# Mutating a nanobody against orotidine 5'-phosphate decarboxylase

The target is orotidine 5'-phosphate decarboxylase, an enzyme of pyrimidine biosynthesis, from an Elusimicrobiota bacterium.

Target sequence: MKSRELIVALDLEGEEARGLVRRLGPAVDFYKVPPAATLNDPRLIGWLLARKKRVFLDCKWFDIPTQVRRSVEAAGRLGVTAVTLHAGAGRAVMSAALSARPRPLVWGVTVLTSFGSEDLREVGLRVLPSVQVLRLARLAQRAGLDGLVCSPQEVASLRRAGIRLPLVTPGIQFGGLVGADQKRTATPEKAWGAGANHLVVGRSILEAPDPAQVAREILELGRRGSRKAKG

The binder is a 121-residue nanobody, numbered sequentially rather than by an antibody scheme.

Starting sequence: QVQLVESGGGLVQAGGSLRLSCAASGFTFSAIVMWWYRQAPGKEREWVAAIHPALGDTWYADSVKGRFTISRDNAKNTVYLQMNSLKPEDTAVYYCNVLVRNRGPEQEDYWGQGTQVTVSA

The predicted pose of the binder on its target:
């Protein structure tokens, strides 16, 4: 496991997004851009790249092999660092994505956090979400994906089940959401301690009075936790 | 191995022009953003311009906007900086720069050795 990194979920557009990036400055060099921003603000990714920021484009593609390969190639030409696809699109789609040249890192999504057992049943899957997550994680690892997106609550079980891929976790809460349901989120310490590699943080940074300070504090927690985990 | 070689610097009178070149090798040129930076004596290195190959977008620092133009020739693996209406404050060593991503999410900066531009009053 190479690093503990912070990705800021840039759920903003236009000058508001650019203003936040300037305020974060060198504290953050890795941003998640939602697909809608690419349509509403088509120059945002280029602007980020010109400022030497890494970009995670979270499109969660689910399409046939040739179309996913074309999308991955386009993202590669754009210069983004990472993209997502659904592992449930199957082995052929994952292989096509990995064959793209040029390409970013390809991270897999397993079961959307909005899905419970009933949602899975409605699409024909009679399994618990946790079982389906593990099946898809194993498939993604065998296919050779570069990482997985998962909830912070799934990290420990995936590691116990032998998943060695880098894990990317949204649902991180820090400082700004007093009284939030802890069963639905995790602190940075808990997520990194369970074995996450990249934490994706949105509101706790975007709405902070001093976003750069919050980002630096989160990163410092990752550095301290890494030393203690060795002990 | 990534190599960047700048050329085209020299001594020029204020108001004059120069064209810098950066020959690049050791990476896929057509897919990578390229930057120009400069460093004046006693000052920190500062960004000047950037070009994105796929979007065709270019960006400039405010101090050079309207006077400098960045361009690229993918067939020659070369980035250019056309500098017009030069001023004494443009005097600096000019560097081209690229970020190359290895297998992980981390990227490494690569710099050329630079080319000196001196603008006399």
């Amino acid at each position: 496991m190479k690093s503990r990194e912070l990705i800021v979920a840039l759920d903003l557009e236009g000058e508001e997004a650019r203003g936040l990036v300037r305020r974060l400055g060198p504290a953050v060099d890795f941003y998640k851009v939602p697909p809608a921003a690419t349509l509403n603000d088509p120059r945002l990714i280029g602007w980020l790249l010109a400022r030497k920021k890494r970009v995670f484009l979270d499109c969660k593609w689910f399409d046939i092999p040739t179309q996913v390969r074309r999308s991955v190639e386009a993202a590669g030409r754009l210069g983004v660092t990472a993209v997502t696809l659904h592992a449930g699109a199957g082995r052929a789609v994952m292989s096509a994505a990995l064959s793209a040249r040029p390409r970013p890192l390809v991270w897999g999504v397993t079961v959307l956090t909005s899905f419970g057992s009933e949602d899975l049943r409605e699409v024909g899957l009679r399994v618990l979400p946790s079982v389906q997550v593990l099946r898809l994680a194993r498939l993604a690892q065998r296919a050779g994906l570069d990482g997985l997106v998962c909830s912070p609550q799934e990290v420990a079980s995936l590691r116990r089940a032998g998943i060695r891929l880098p894990l990317v976790t949204p649902g991180i809460q820090f400082g700004g959401l007093v009284g939030a349901d802890q069963k639905r989120t995790a602190t940075p310490e808990k997520a990194w301690g369970a074995g996450a590699n990249h934490l994706v943080v949105g509101r706790s940074i975007l709405e902070a009075p001093d976003p750069a300070q919050v980002a630096r504090e989160i990163l410092e927690l990752g550095r301290r936790g890494s030393r203690k985990a060795k002990g | 191995q990534v190599q960047l070689v700048e050329s085209g610097g020299g001594l020029v009178q204020a108001g004059g022009s120069l064209r810098l070149s950066c020959a690049a090798s050791g990476f896929t040129f057509s897919a990578i953003v390229m930057w120009w930076y400069r460093q004046a004596p006693g000052k920190e290195r500062e960004w000047v311009a950037a070009i994105h190959p796929a979007l065709g977008d270019t960006w400039y620092a405010d101090s050079v906007k309207g006077r400098f133009t960045i361009s690229r020739d993918n067939a020659k693996n070369t980035v250019y900086l056309q500098m017009n209406s030069l001023k004494p404050e443009d005097t600096a060593v000019y560097y081209c720069n690229v970020l190359v991503r290895n297998r992980g999410p981390e990227q490494e900066d690569y710099w050329g050795q630079g080319t000196q531009v001196t603008v006399s009053a």

The site includes helical stretches around the target's A50 and L78, and loops carrying its K52 and P104. Every structure here, and every gain, loss or tie, is computed rather than measured. Each variant is compared with its parent, the best design so far.

## D57N, W59M and R103K

What is the expected affinity change for this variant? A large decrease.

In the parent's CDR2, D57 forms a salt bridge with the target's R43, and W59 lies against the target's G46, W47 and A50. The binder's R103, in CDR3, only grazes the target's L105. The variant cannot be placed reliably, so its contacts are unknown. Losing a charge and a broad aromatic ring could both hurt, but their effects cannot be separated.

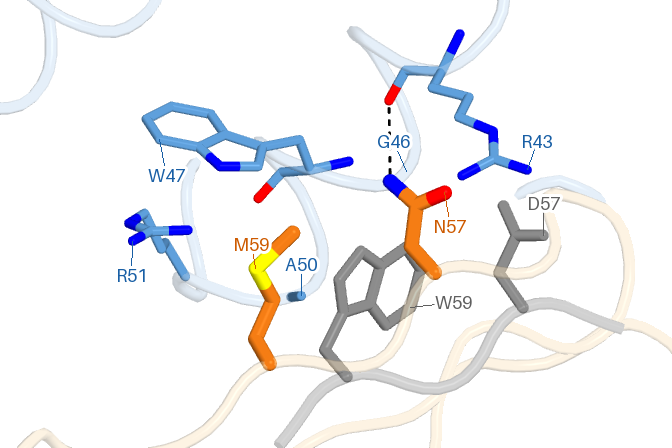
W59M and D57N near the target's R43, G46, W47, A50 and R51, with old side chains gray, new ones orange and target residues blue. Throughout, dashed lines are the polar contacts of just the one model drawn; the text follows the consensus of the predictions, so the two can differ.

## H52W, N97E and R103D

Would you expect these mutations to destabilise the complex? Yes, it is predicted to be far less stable.

The parent's H52, in CDR2, touches the target's L78 and hydrogen-bonds to its backbone, while N97 in CDR3 hydrogen-bonds to the target's K52. Again, no trustworthy arrangement emerges. Tryptophan may be too bulky at position 52, though the acids added at 97 and 103 could also be responsible.

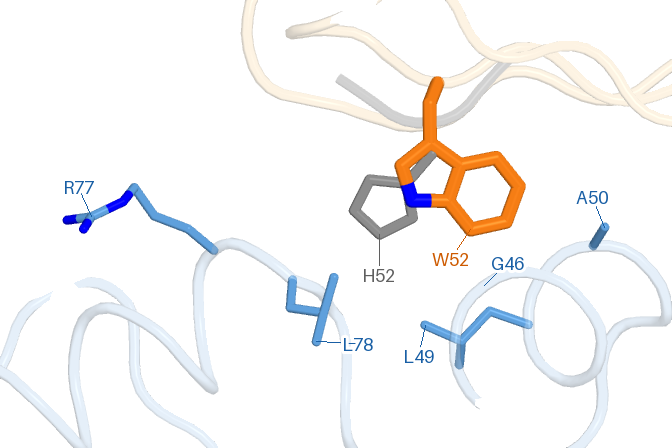
H52W beside the target's G46, L49, A50, R77 and L78.

## R101G, G104D and E106L

How does this CDR3 variant stack up against the parent on predicted binding? Behind it.

The binder's R101 hydrogen-bonds to the backbone of the target's R103 and rests against the target's P104. Glycine keeps neither contact. The new D104 sits near the target's E5, where like charges may repel, and L106 loses the faint contacts of E106. The binder also shifts, drawing its P105 off the target's L105.

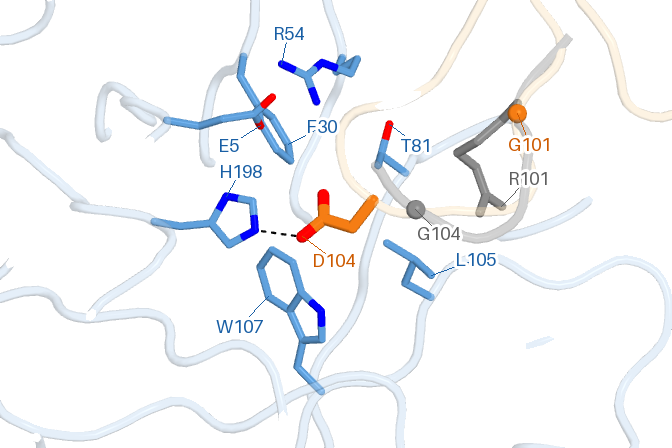
R101G and G104D with the target's E5, F30, R54, T81, L105, W107 and H198.

## G104N and Q107F

Does this pair render the binder less effective? Yes, it is predicted to bind much less effectively.

In the parent's CDR3, G104 brushes the target's L105 and Q107 leans on the target's R54. The variant has no dependable placement. Glycine allows backbone shapes that other residues resist, so replacing it might strain the loop, but the added phenylalanine is also a suspect.

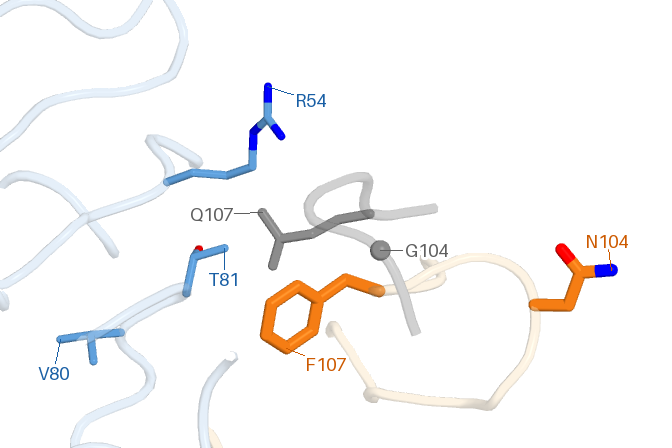
Q107F and G104N near the target's R54, V80 and T81.

## V33I, P53A and A54V

With these mutations, does the binder become less sticky toward the target? No, it is predicted to become much stickier.

In CDR1, V33 hardly reaches the target's L49, whereas the longer I33 settles against the target's L49 and A50. In CDR2, V54 turns a glancing contact with the target's R77 into a firm one. Position 53 makes no lasting contact either way.

The binder shifts as well. Its R101 gains a hydrogen bond to the backbone of the target's G76, and both R101 and P105 now press against the target's R103, while its L99 leaves the target's K52. Slightly larger nonpolar side chains probably fill gaps along the helices, although no single mutation can take the credit. This variant becomes the parent.

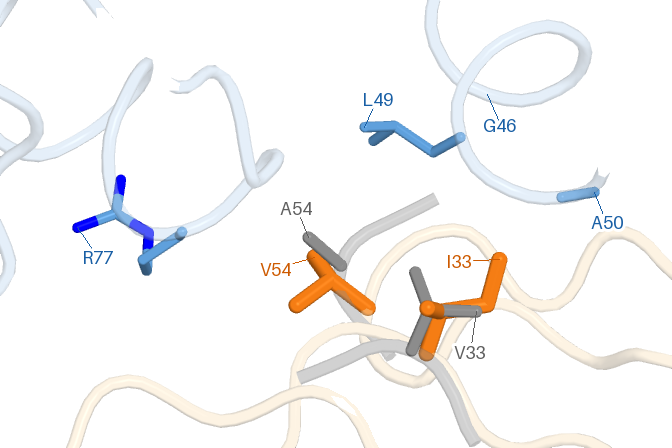
V33I and A54V with the target's G46, L49, A50 and R77.

## R103G and D109E

How is affinity expected to change with these CDR3 mutations? It increases.

The binder's R103 has no stable contact in the parent. As glycine, it forms a backbone-to-backbone hydrogen bond with the target's R103. Glycine may let the loop come closer, and it removes a positive charge near an arginine-rich surface. E109 keeps the salt bridge that D109 makes with the target's K52, so its share of the gain is unclear. Both mutations are carried forward.

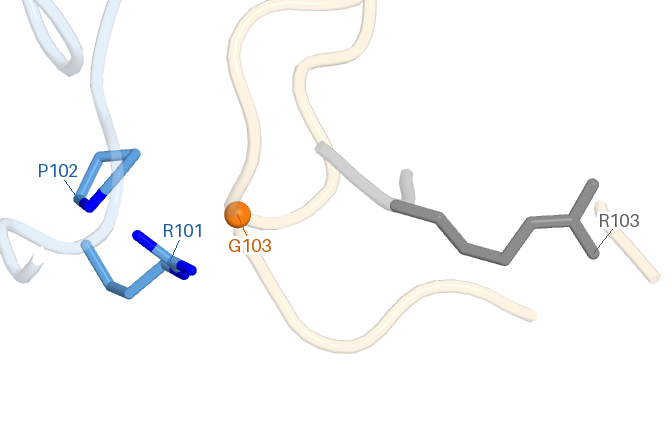
R103G near the target's R101 and P102, with the old binder laid onto the new pose.

## H52L, N102R and G104N

Is the complex likely to be destabilised here? Yes, the predicted stability falls.

The binder's L52 gives up histidine's contact and hydrogen bond with the target's L78, touching the target's G46 instead. In CDR3, position 102 stays unengaged, while N104 hydrogen-bonds to the backbone of the target's A100 and R103. The rest of that loop suffers: G103 loses its backbone bond, R101 leaves the target's P104, and P105 leaves the target's R103. New hydrogen bonds may not pay for disturbing their neighbours.

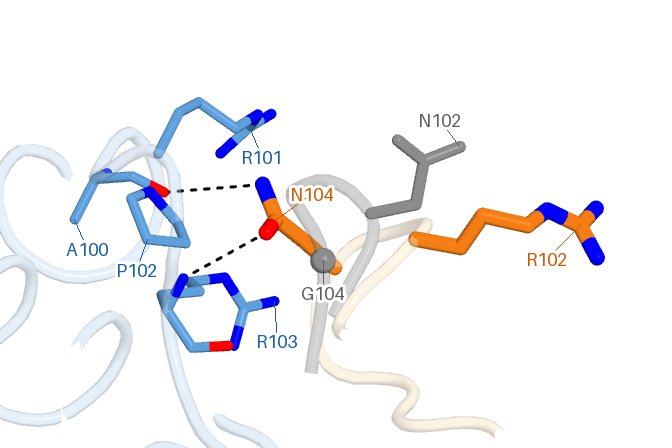
G104N and N102R with the target's A100, R101, P102 and R103.

## F29Y, A50L and E109Y

Where does this variant stand against the parent on predicted binding? Far behind it.

F29, in CDR1, lies against the target's R101 and P102, but Y29 makes no lasting contact. In CDR2, L50 reaches the target's A50 just as the binder's I33 loses it, suggesting competition for space. Y109 still touches the target's K52 but has no charge for a salt bridge. A new contact between the binder's Q107 and the target's G79 apparently does not compensate.

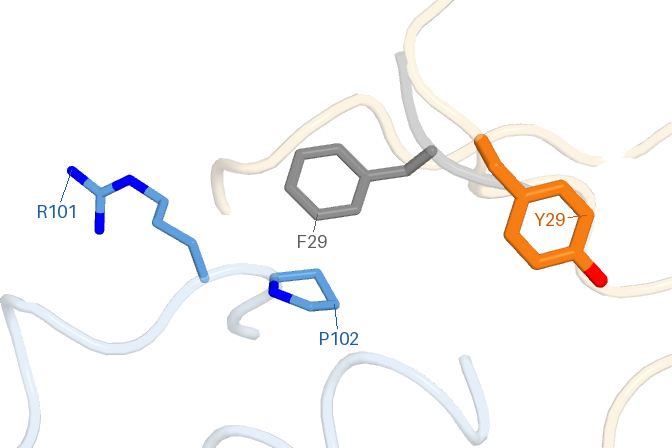
F29Y beside the target's R101 and P102.

## S30T and H52L

Do these mutations make the binder less effective? No, it is predicted to bind about equally well.

Position 30, in CDR1, has no persistent contact as serine or threonine. L52 again trades the target's L78 for its G46. The histidine's hydrogen bond therefore seems replaceable, which points toward the CDR3 mutations as the cause of the earlier loss with H52L. The parent is kept.

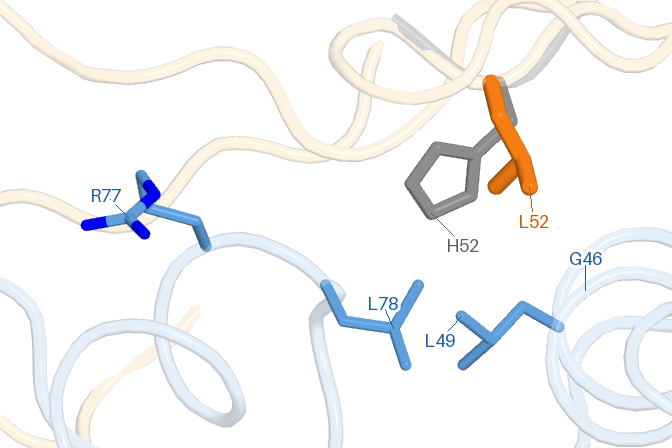
H52L with the target's G46, L49, R77 and L78.

## N102R and G104N

With just this pair, does the binder become less sticky? Yes, much less sticky in the prediction.

R102 again finds no partner, and this time N104 merely skims the target's L105. The binder's R101 loses contact with the target's G76 and P102, and its D57 lies less snugly against the target's R43. The pair is thus harmful without H52L, perhaps through loop strain or added positive charge. The contacts do not explain why the loss is larger without the leucine.

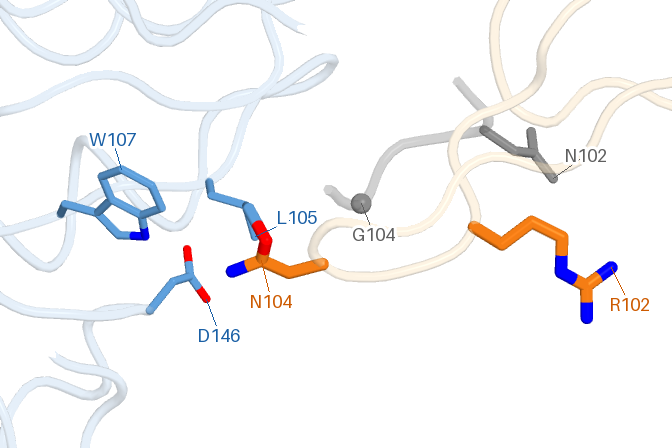
G104N and N102R near the target's L105, W107 and D146, with the old binder laid onto the new pose.

## H52N and G104P

What affinity change is expected from this variant? A steep drop.

The binder's N52 keeps only a faint contact with the target's L78, and its P104 just grazes the target's R103. The binder's I32 and A50 gain contacts, but I33 leaves the target's A50, and R101 loses both its contact with the target's G76 and its hydrogen bond to the backbone of the target's R103. Rigid proline plausibly distorts CDR3, though H52N may contribute.

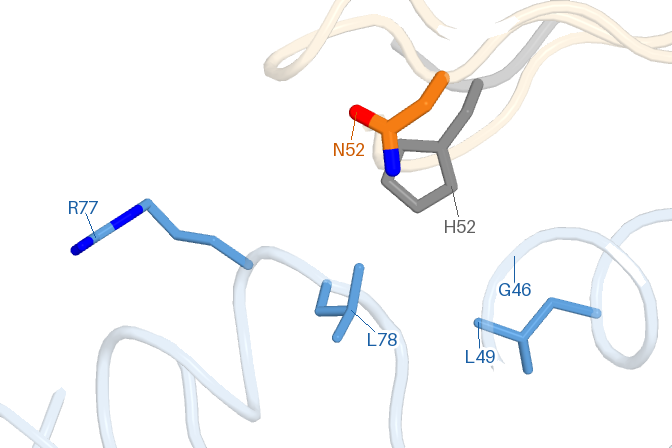
H52N beside the target's G46, L49, R77 and L78.

## F29Y, N97H and P105G

Would you expect this combination to destabilise the complex? Yes, the computed loss is large.

The binder's P105 nestles against the target's R103, P104 and L105, which glycine scarcely reaches. The nearby backbone bond to the target's R103 passes from the binder's G103 to its G104. Y29 keeps the target's R101 but loses its P102. H97 preserves the hydrogen bond to the target's K52 and rests against it, while the framework residue Y37 loses that lysine. Removing proline's surface and stiffness is one likely cost among several.

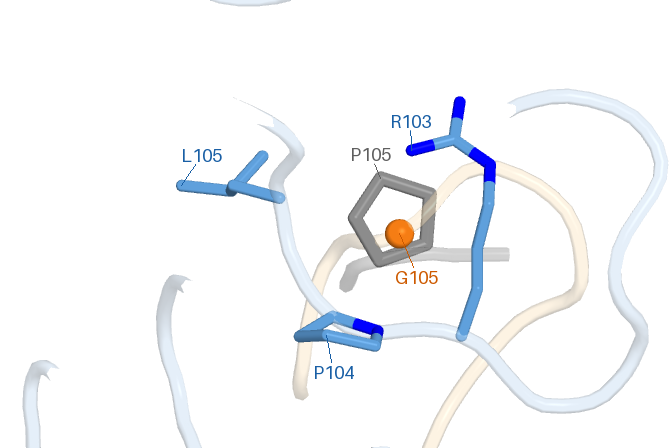
P105G with the target's R103, P104 and L105.

## L55A, R101G and P105A

How does this variant compare with the parent on predicted binding? It falls far behind.

In CDR2, A55 no longer reaches the target's L78. The binder's R101 hydrogen-bonds to the backbone of the target's G76, V80 and R103, and glycine abandons all of this. A105 only brushes the target's T81 and L105. The binder shifts, and its G103 and Q107 lose their hydrogen bonds to the target's backbone, although Y37 gains one to the target's K52. Trimming these side chains probably leaves CDR3 poorly anchored.

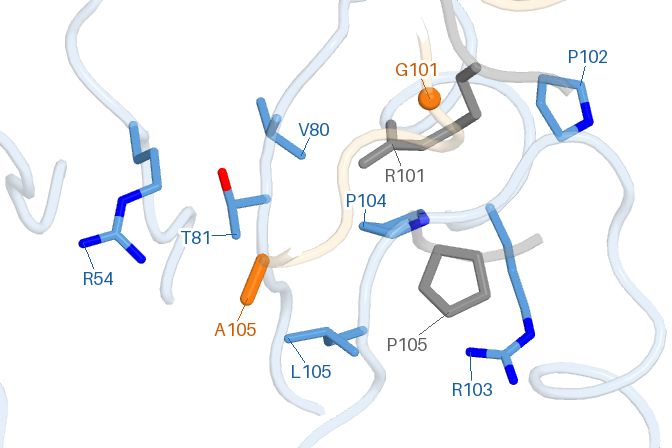
R101G and P105A with the target's R54, V80, T81, P102, R103, P104 and L105.

## S30T and L55N

Is the binder less effective with these mutations? No, its predicted binding is roughly unchanged.

The binder's T30 now touches the target's P102, while N55 retains only a trace of leucine's contact with the target's L78. Either these changes offset each other or neither matters much. The parent is kept.

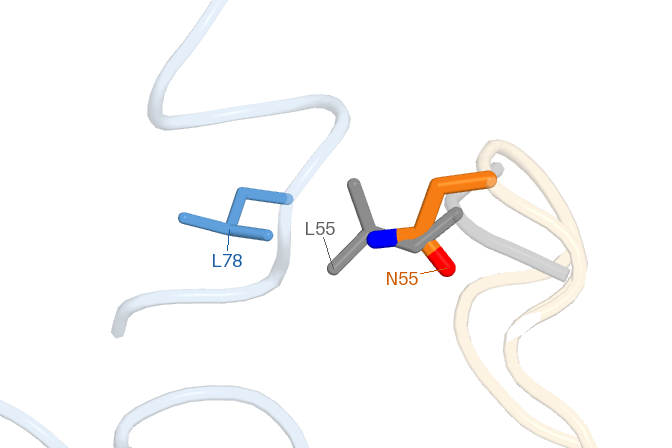
L55N beside the target's L78.

## The resulting design

The best design carries V33I, P53A, A54V, R103G and D109E. It is predicted to bind far better than the starting nanobody, and its interface is modelled with confidence.

Final sequence: QVQLVESGGGLVQAGGSLRLSCAASGFTFSAIIMWWYRQAPGKEREWVAAIHAVLGDTWYADSVKGRFTISRDNAKNTVYLQMNSLKPEDTAVYYCNVLVRNGGPEQEEYWGQGTQVTVSA

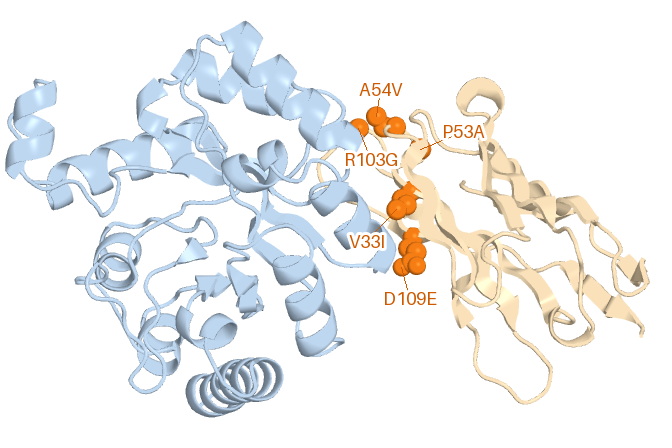
The whole final complex, with the target pale blue, the binder pale orange and side chains that differ from the start as orange spheres.

## What this target wants

Along the target's helices, the predictions favor close nonpolar contact: the binder's I33 against L49 and A50, V54 against R77, and W35 and W59 around A50. They also favor acids opposite the target's basic residues, with the binder's D57 facing R43 and E109 facing K52. The binder's N97 and Y37 further support that lysine.

At the target's loop from R101 to L105, the favored binder has phenylalanine at 29, an arginine at 101 that bonds to the target's backbone, glycines at 103 and 104, and proline at 105. Positions 30, 52 and 55 appear more forgiving, tolerating threonine, leucine and asparagine respectively in the pairs tried.

The predictions argue against replacing the binder's G104, shortening its R101 or P105, removing the charge at 57 or 109, or putting tyrosine at 29. Every such variant fares worse, but each carries other mutations too, so these warnings are inferences rather than isolated effects.